The target is GTP cyclohydrolase I from Myxococcota: MTRRPADLDRATRAVEDFLDALGVPVSSDPELSETGRRVAEAFASDLLEGYALDPAVILGEATSSSASGLVVVTGIATTAMCPHHLLPASGVVHVGYLPGEKVVGLGAIARLVDCFARRLILQEDLGQRVVDALVAHLGARGAGAVVDLVPTCMTARGGRRHGSRAVTTAYAGVMAADASARQELLAAIAVAGGADGGAGGR

The starting binder is a nanobody, numbered sequentially along its chain: QVQLVEYGGGSVQAGGYLRLSCVASGSDFESYIMGWYRQAPGKERELVASILYPDVTYYADSVKGRFTISRDNAKNTVYLQMNSLKPEDTAVYYCAANWLRNLSSRYWGQGTQVTVSS

Here is the predicted structure of the unmutated complex.
Amino acid sequence: MTRRPADLDRATRAVEDFLDALGVPVSSDPELSETGRRVAEAFASDLLEGYALDPAVILGEATSSSASGLVVVTGIATTAMCPHHLLPASGVVHVGYLPGEKVVGLGAIARLVDCFARRLILQEDLGQRVVDALVAHLGARGAGAVVDLVPTCMTARGGRRHGSRAVTTAYAGVMAADASARQELLAAIAVAGGADGGAGGR
Amino acid sequence: QVQLVEYGGGSVQAGGYLRLSCVASGSDFESYIMGWYRQAPGKERELVASILYPDVTYYADSVKGRFTISRDNAKNTVYLQMNSLKPEDTAVYYCAANWLRNLSSRYWGQGTQVTVSS
Repeated sequence: MTRRPADLDRATRAVEDFLDALGVPVSSDPELSETGRRVAEAFASDLLEGYALDPAVILGEATSSSASGLVVVTGIATTAMCPHHLLPASGVVHVGYLPGEKVVGLGAIARLVDCFARRLILQEDLGQRVVDALVAHLGARGAGAVVDLVPTCMTARGGRRHGSRAVTTAYAGVMAADASARQELLAAIAVAGGADGGAGGR
Repeated sequence: QVQLVEYGGGSVQAGGYLRLSCVASGSDFESYIMGWYRQAPGKERELVASILYPDVTYYADSVKGRFTISRDNAKNTVYLQMNSLKPEDTAVYYCAANWLRNLSSRYWGQGTQVTVSS
């Protein structure tokens, strides 16, 4: 489902009115003369573009496969917009699924993540929408996601964690019902990468 | 960068128990999958257990039901409770940390010896 087209002129004026109401000198500071337009364009074409994308179309590029083992795509660089204050949260998403009759390429998984991330969305809802789409639109037997975003809207390092967890997980299909499938995903993520970055032990 | 120090290794008789701990230095401990690996003489290092959350864990088949991994994020510490120990559990045990934001950034402790005598 795509949203109706953005009205960039109206959005530009709304941003200008918002800043003016806050006492920002948008009409008198030449460095701010384009802020309303730039915000409207960046939000519509980038930060909130997910509302214009359809996960079924993205996953419709799937190909038939007899593969039955876990497919894992790790390290998907992701930026989402927090709905509380319209501020970004950036980090990574790791996705795994157990194929049914079809698989997709790495690019489609990354586009699926962006489809849901580039919205006003909470981190745990992002993960859940990704895994639900893999079951619903790709026919995956199960899917799981680990989402690790760092929000800019909180003083996360000021001694207070946002909620009780900085990392969230989401599961669908057989991964929601079966702890062994979830454990397999954790193991695959834990050993991914291959190269060591630390001291000691090796 | 993360540095890991293991504690709690030692010698016990079969059927005994030990508790390993691993203290991590650095920030963002919550964004790491913490794990325990072991390496017996002449064998490859193998994953024993991993944890992201108390309900998101992995155990190798050889230790399921006997070992429990846990973590205390306030203390930057991960634990391995090892019960019903067997001689085949004898190995050097290594703490590992995998940063979710760059999985190639895997860090290891120096290892701690566990010896189980019959």

Every structure and change in binding here is a prediction, not a measurement.

The first step is N98M/L100Y, and against the starting design it likely loses heavily on binding. In the binder's CDR3, N98 hydrogen-bonds to the backbone of target A190, while L100 rests on target V146, D148 and V167 and makes a backbone hydrogen bond to target H94. The variant has no reliable placement on the target. Tyrosine may be too bulky for the leucine's site, but we cannot separate the two substitutions.

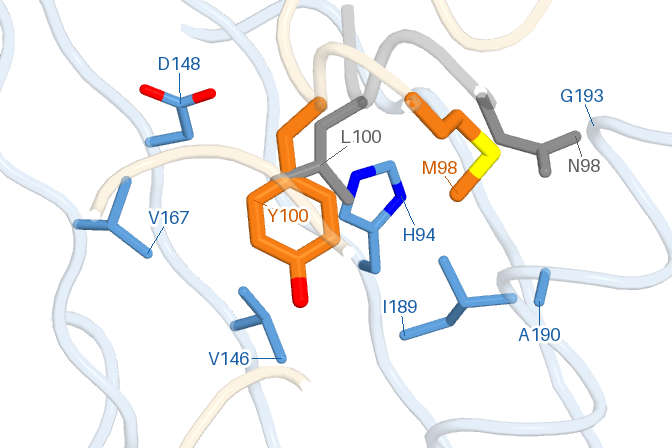
L100Y and N98M near target H94, V146, D148, V167 and A190, with old side chains gray, new ones orange and target residues blue. In every panel, a dashed line is a polar contact in that particular model; only those that persist from model to model count as bonds in the text.

Next comes Y58K/N98V/R106G, and honestly, the prediction looks like a major setback. Y58, in CDR2, lies against Q183 and A187 on a target helix, and lysine replaces that flat ring with a flexible, charged chain. Valine gives up the side chain that hydrogen-bonds at binder position 98, while R106 only grazes the target to begin with. Again no dependable complex emerges, so we have no new contacts to inspect.

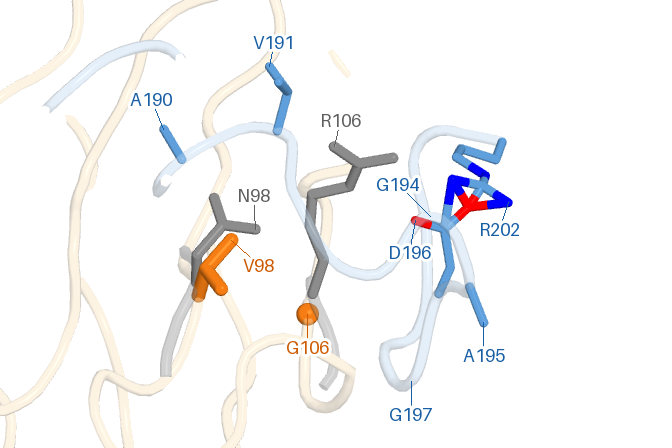
R106G and N98V, laid onto the earlier pose, near target A190, V191, G194 and R202.

With I33Y/S50G/Y58W, predicted affinity is sharply diminished. The binder's I33, in CDR1, sits on a hydrophobic stretch of the same target helix, formed by L186, I189 and A190, and binder S50 brushes its edge. Larger rings at positions 33 and 58 could crowd the helix, although without a settled pose that remains a guess.

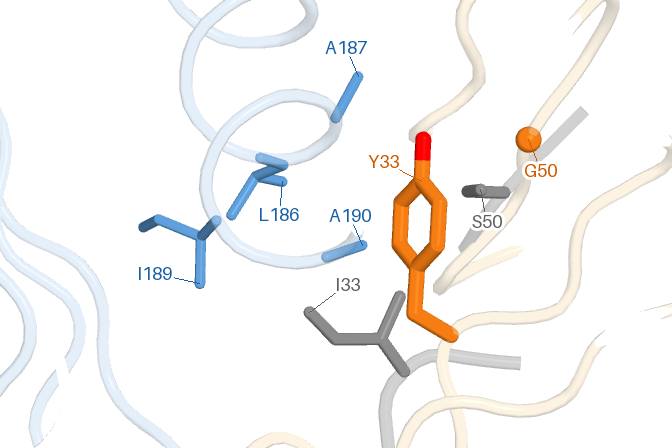
I33Y and S50G beside target L186, A187, I189 and A190.

N98L by itself is expected to leave binding about where it is. Leucine keeps the packing on target A190 but cannot form the hydrogen bond, and the binder's I33 loses its own contact with A190. So that bond appears dispensable here, at least when a similarly sized side chain fills the space. We stay with the starting design.

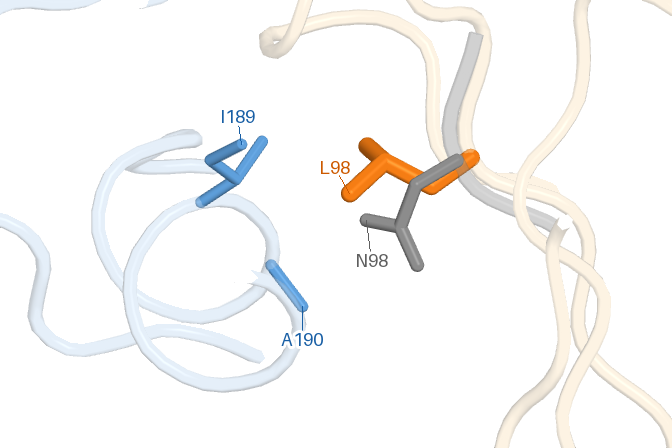
N98L beside target I189 and A190.

Once I33R/D55N is made, the binder is predicted to grip the target far more loosely. Its D55 has no lasting contact to lose, which directs suspicion toward position 33. A charged arginine is a poor chemical match for target L186, I189 and A190, though the variant cannot be placed well enough to check this.

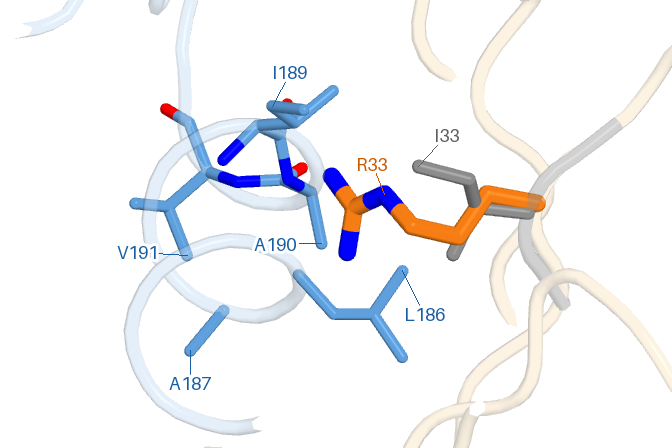
I33R, laid onto the earlier pose, near target L186, I189 and A190.

Now take L103N/Y107K, which likely loses to the starting design by a wide margin. L103, in CDR3, nestles among target T74, H94, I189 and A192, whereas binder Y107 makes no consistent contact. The variant's position on the target is unresolved. Plausibly, polar asparagine is a poor replacement for a leucine tucked into that site.

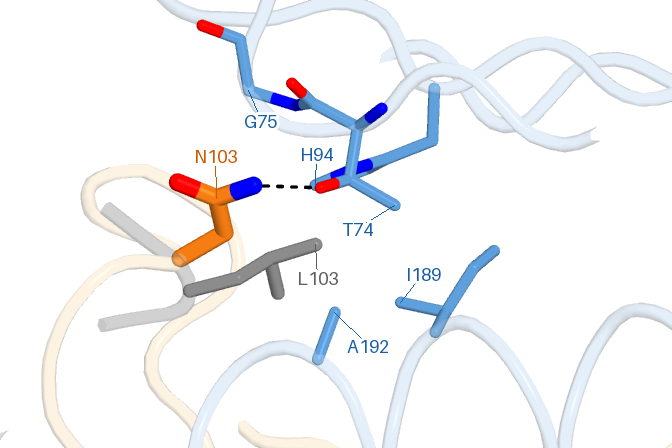
L103N among target T74, H94, I189 and A192.

The E30S/S31R/Y53G mutant looks like an improvement in predicted binding. The binder's S31 hydrogen-bonds to target D148; arginine there packs on D148, forms a salt bridge with it and hydrogen-bonds to the backbone of target R165. Meanwhile, binder R101 loses its own bridge to D148 and its contact with target V92.

Glycine at binder position 53 gives up the tyrosine's packing on target V167 and T169 and its hydrogen bond to the V167 backbone, and position 30 stays peripheral. We cannot assign the gain to any one substitution, but together they become the working design.

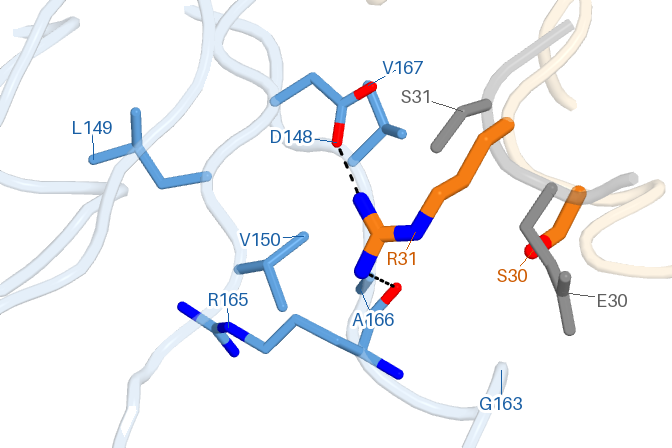
S31R and E30S near target D148, R165, A166 and V167.

From there we try R31S/S105K, and predicted affinity improves over the working design. The restored serine hydrogen-bonds to target D148, and binder R101 recovers both its salt bridge and its packing on target V92. Perhaps the two arginines compete for one aspartate. Binder position 105 stays clear of the target with either residue, so the contacts cannot tell us what lysine contributes. Both substitutions carry forward.

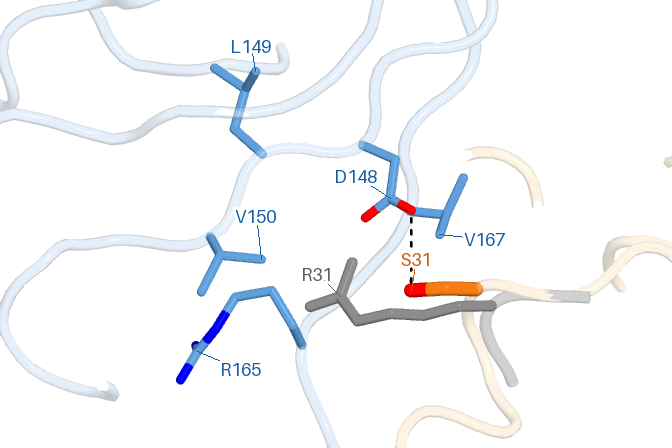
R31S near target D148, R165 and V167.

Y58L/Y107N is expected to weaken binding severely. Leucine still reaches target A187 but, unlike the tyrosine, misses Q183, and binder position 107 remains out of contact. Elsewhere, the binder's N98 and R106 lose hydrogen bonds to the backbone of target A190 and V191, respectively, and its V56 leaves target T169. These scattered losses suggest a shift in how the whole binder sits.

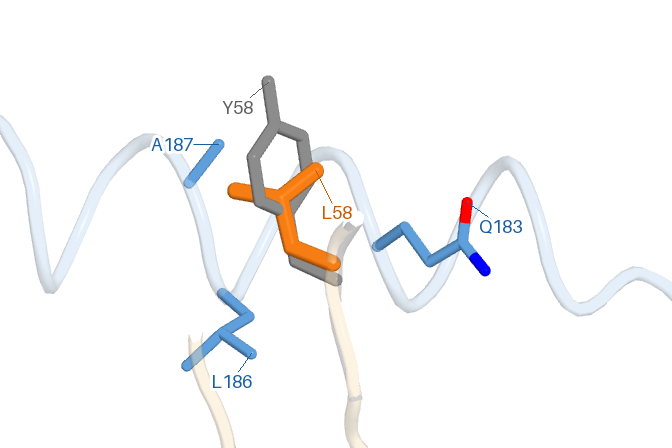
Y58L beside target Q183, L186 and A187.

Once V56S/Y58G is made, the modelled grip is looser than the working design's. In CDR2, serine trades the valine's packing on target T169 and L186 for a hydrogen bond to target Y171. Glycine hardly reaches the helix that the tyrosine covers, and binder R106 comes away from target G194. One new polar contact apparently does not repay the lost packing.

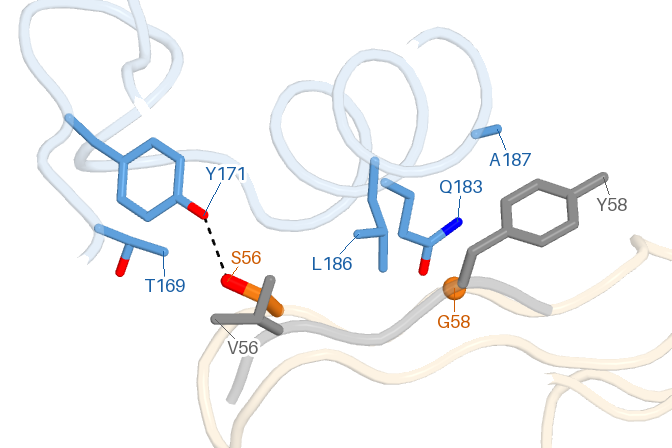
V56S and Y58G near target T169, Y171, Q183, L186 and A187.

Against the working design, G53L likely wins on binding. Glycine has no regular contact here, leucine only skims target T169, and binder V56 actually loses its packing on that residue. The contacts therefore do little to explain the gain. Leucine might make CDR2 less flexible, but that is speculation. It joins the working design.

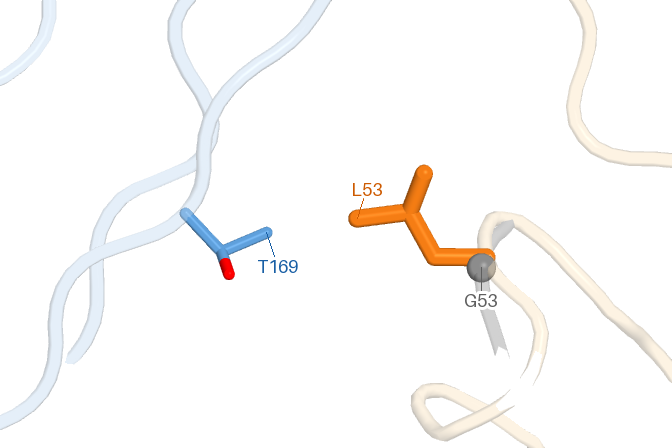
G53L beside target T169.

Then we have S31R/N98L/L103V, which honestly looks like a step backward in the prediction. Arginine again forms a salt bridge with target D148. Leucine at 98 exchanges the hydrogen bond to target A190 for packing on A190 and G193, while binder I33 loses its A190 contact. The shorter valine at 103 keeps target H94 and gains G193, but lets go of T74 and I189. Since N98L alone is neutral in the starting design, the other two substitutions are the likelier causes.

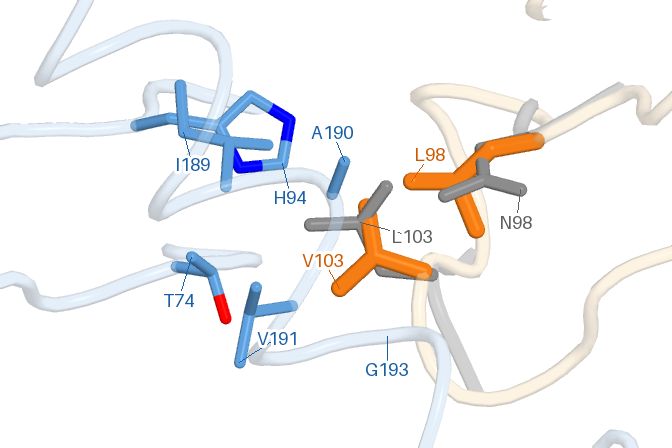
L103V and N98L near target T74, H94, I189, A190 and G193.

For L100W/R106Q/Y107N, computed affinity falls far below that of the working design, and no credible pose is found. By now the binder's R106 hydrogen-bonds to the backbone of target A190, V191 and G194, which a shorter glutamine may struggle to match. Tryptophan also asks for much more room against target V146, D148 and V167. That echoes the earlier tyrosine at binder position 100, although neither ring is tested alone.

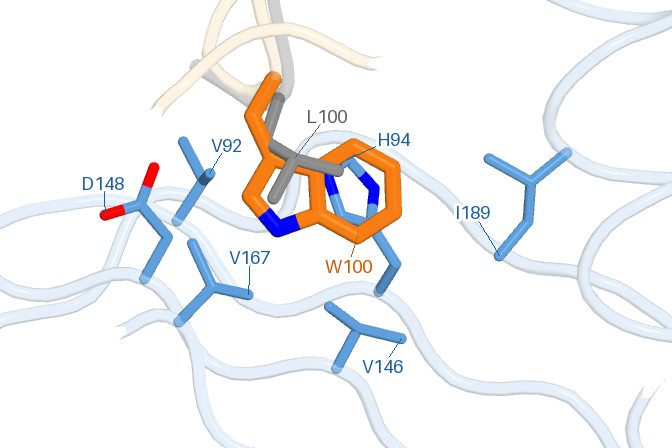
L100W among target V92, H94, V146, D148 and V167.

L52I/N98K is expected to weaken binding greatly. In CDR2, isoleucine keeps target V146 but swaps V167 for L186, and binder I33 loses its contact with L186. Lysine hydrogen-bonds to the backbone of target A190 and A192 and packs on A190, while binder V56 and L103 pick up target T169 and A192, respectively. Those gains make so large a drop hard to explain. Altered branching at 52 or a partly buried charge at 98 could be responsible.

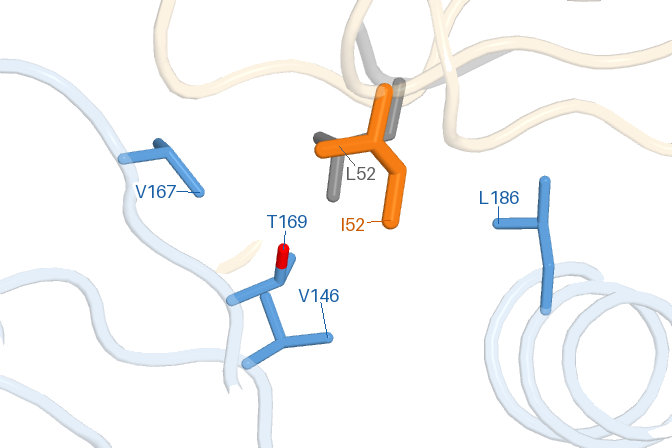
L52I among target V146, V167, T169 and L186.

With S31H/S50A in place, the binder is predicted to hold the target more tightly. Histidine keeps the serine's hydrogen bond to target D148, adds one to the backbone of R165, and packs on D148, R165 and V167. Unlike arginine in its first appearance, it does this while binder R101 keeps its salt bridge. Alanine at 50 turns a glancing contact with target L186 into hydrophobic packing. Either or both may help, and the pair enters the working design.

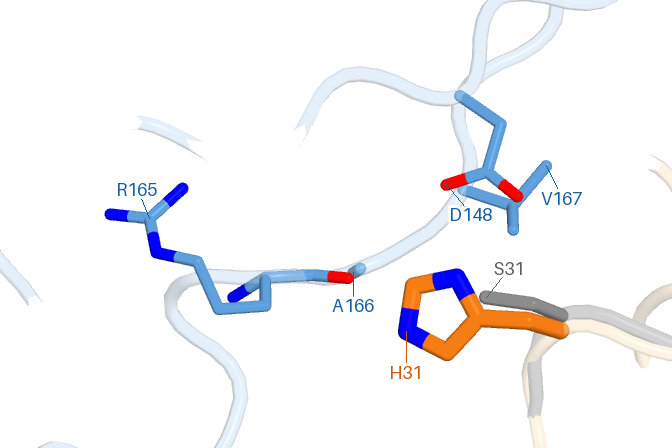
S31H near target D148, R165, A166 and V167.

Next, I51F/T57A/S104T likely loses badly to the working design. All three binder positions are marginal: 51 loses its faint contact with target L186, 57 still grazes Q183 and L186, and 104 still grazes G193. The binder's L52 moves from target V167 to L186, and its framework L47 gains target V191. The direct contacts explain little, though a bulky phenylalanine might distort CDR2.

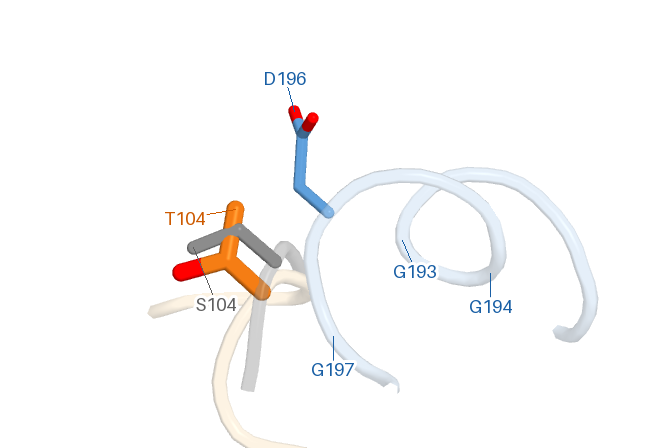
S104T near target G193, G194, D196 and G197.

Y58F, as modelled, looks like a wash. Phenylalanine covers target Q183 and A187 just as tyrosine does, which suggests that the hydroxyl adds little and the ring does the packing. The working design keeps its tyrosine.

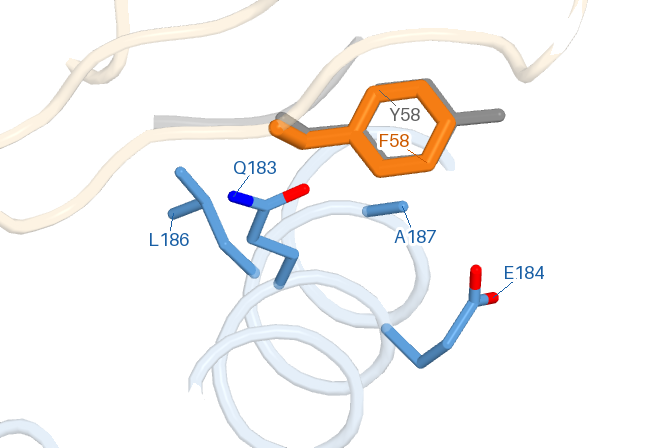
Y58F beside target Q183, L186 and A187.

The best design overall carries E30S/S31H/S50A/Y53L/S105K relative to the start, and it is predicted to bind far better, with a confidently modelled interface: QVQLVEYGGGSVQAGGYLRLSCVASGSDFSHYIMGWYRQAPGKERELVAAILLPDVTYYADSVKGRFTISRDNAKNTVYLQMNSLKPEDTAVYYCAANWLRNLSKRYWGQGTQVTVSS

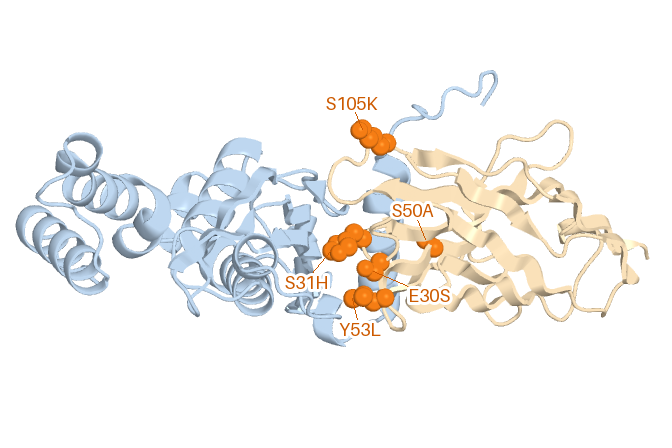
The final complex, with the target pale blue, the binder pale orange and side chains that differ from the start shown as orange spheres.

So what does this target want? Along its helix from Q183 to A190, the predictions favor nonpolar packing from the binder: isoleucine at 33, alanine at 50, valine at 56, and tyrosine or phenylalanine at 58. On the neighboring strands and loops, they favor binder leucines at 52 and 100 against target V146 and V167, and at 103 against target T74, H94 and I189.

Around target D148, they favor a salt bridge from binder R101, accompanied by a hydrogen-bonding residue at 31, with histidine in the best design. The target backbone at A190 and V191 takes hydrogen bonds from binder N98 and R106, although leucine can stand in at 98 in the starting design. Leucine is also preferred to glycine at binder position 53, despite making little contact.

The predictions argue against charge at binder position 33, large rings at 33 or 100, polar or shorter side chains at 103, and losing the ring at 58 or enlarging it. Those warnings come from combined substitutions, so they are tentative. Nor do added contacts guarantee better predicted binding, so check what a new side chain displaces as well as what it touches.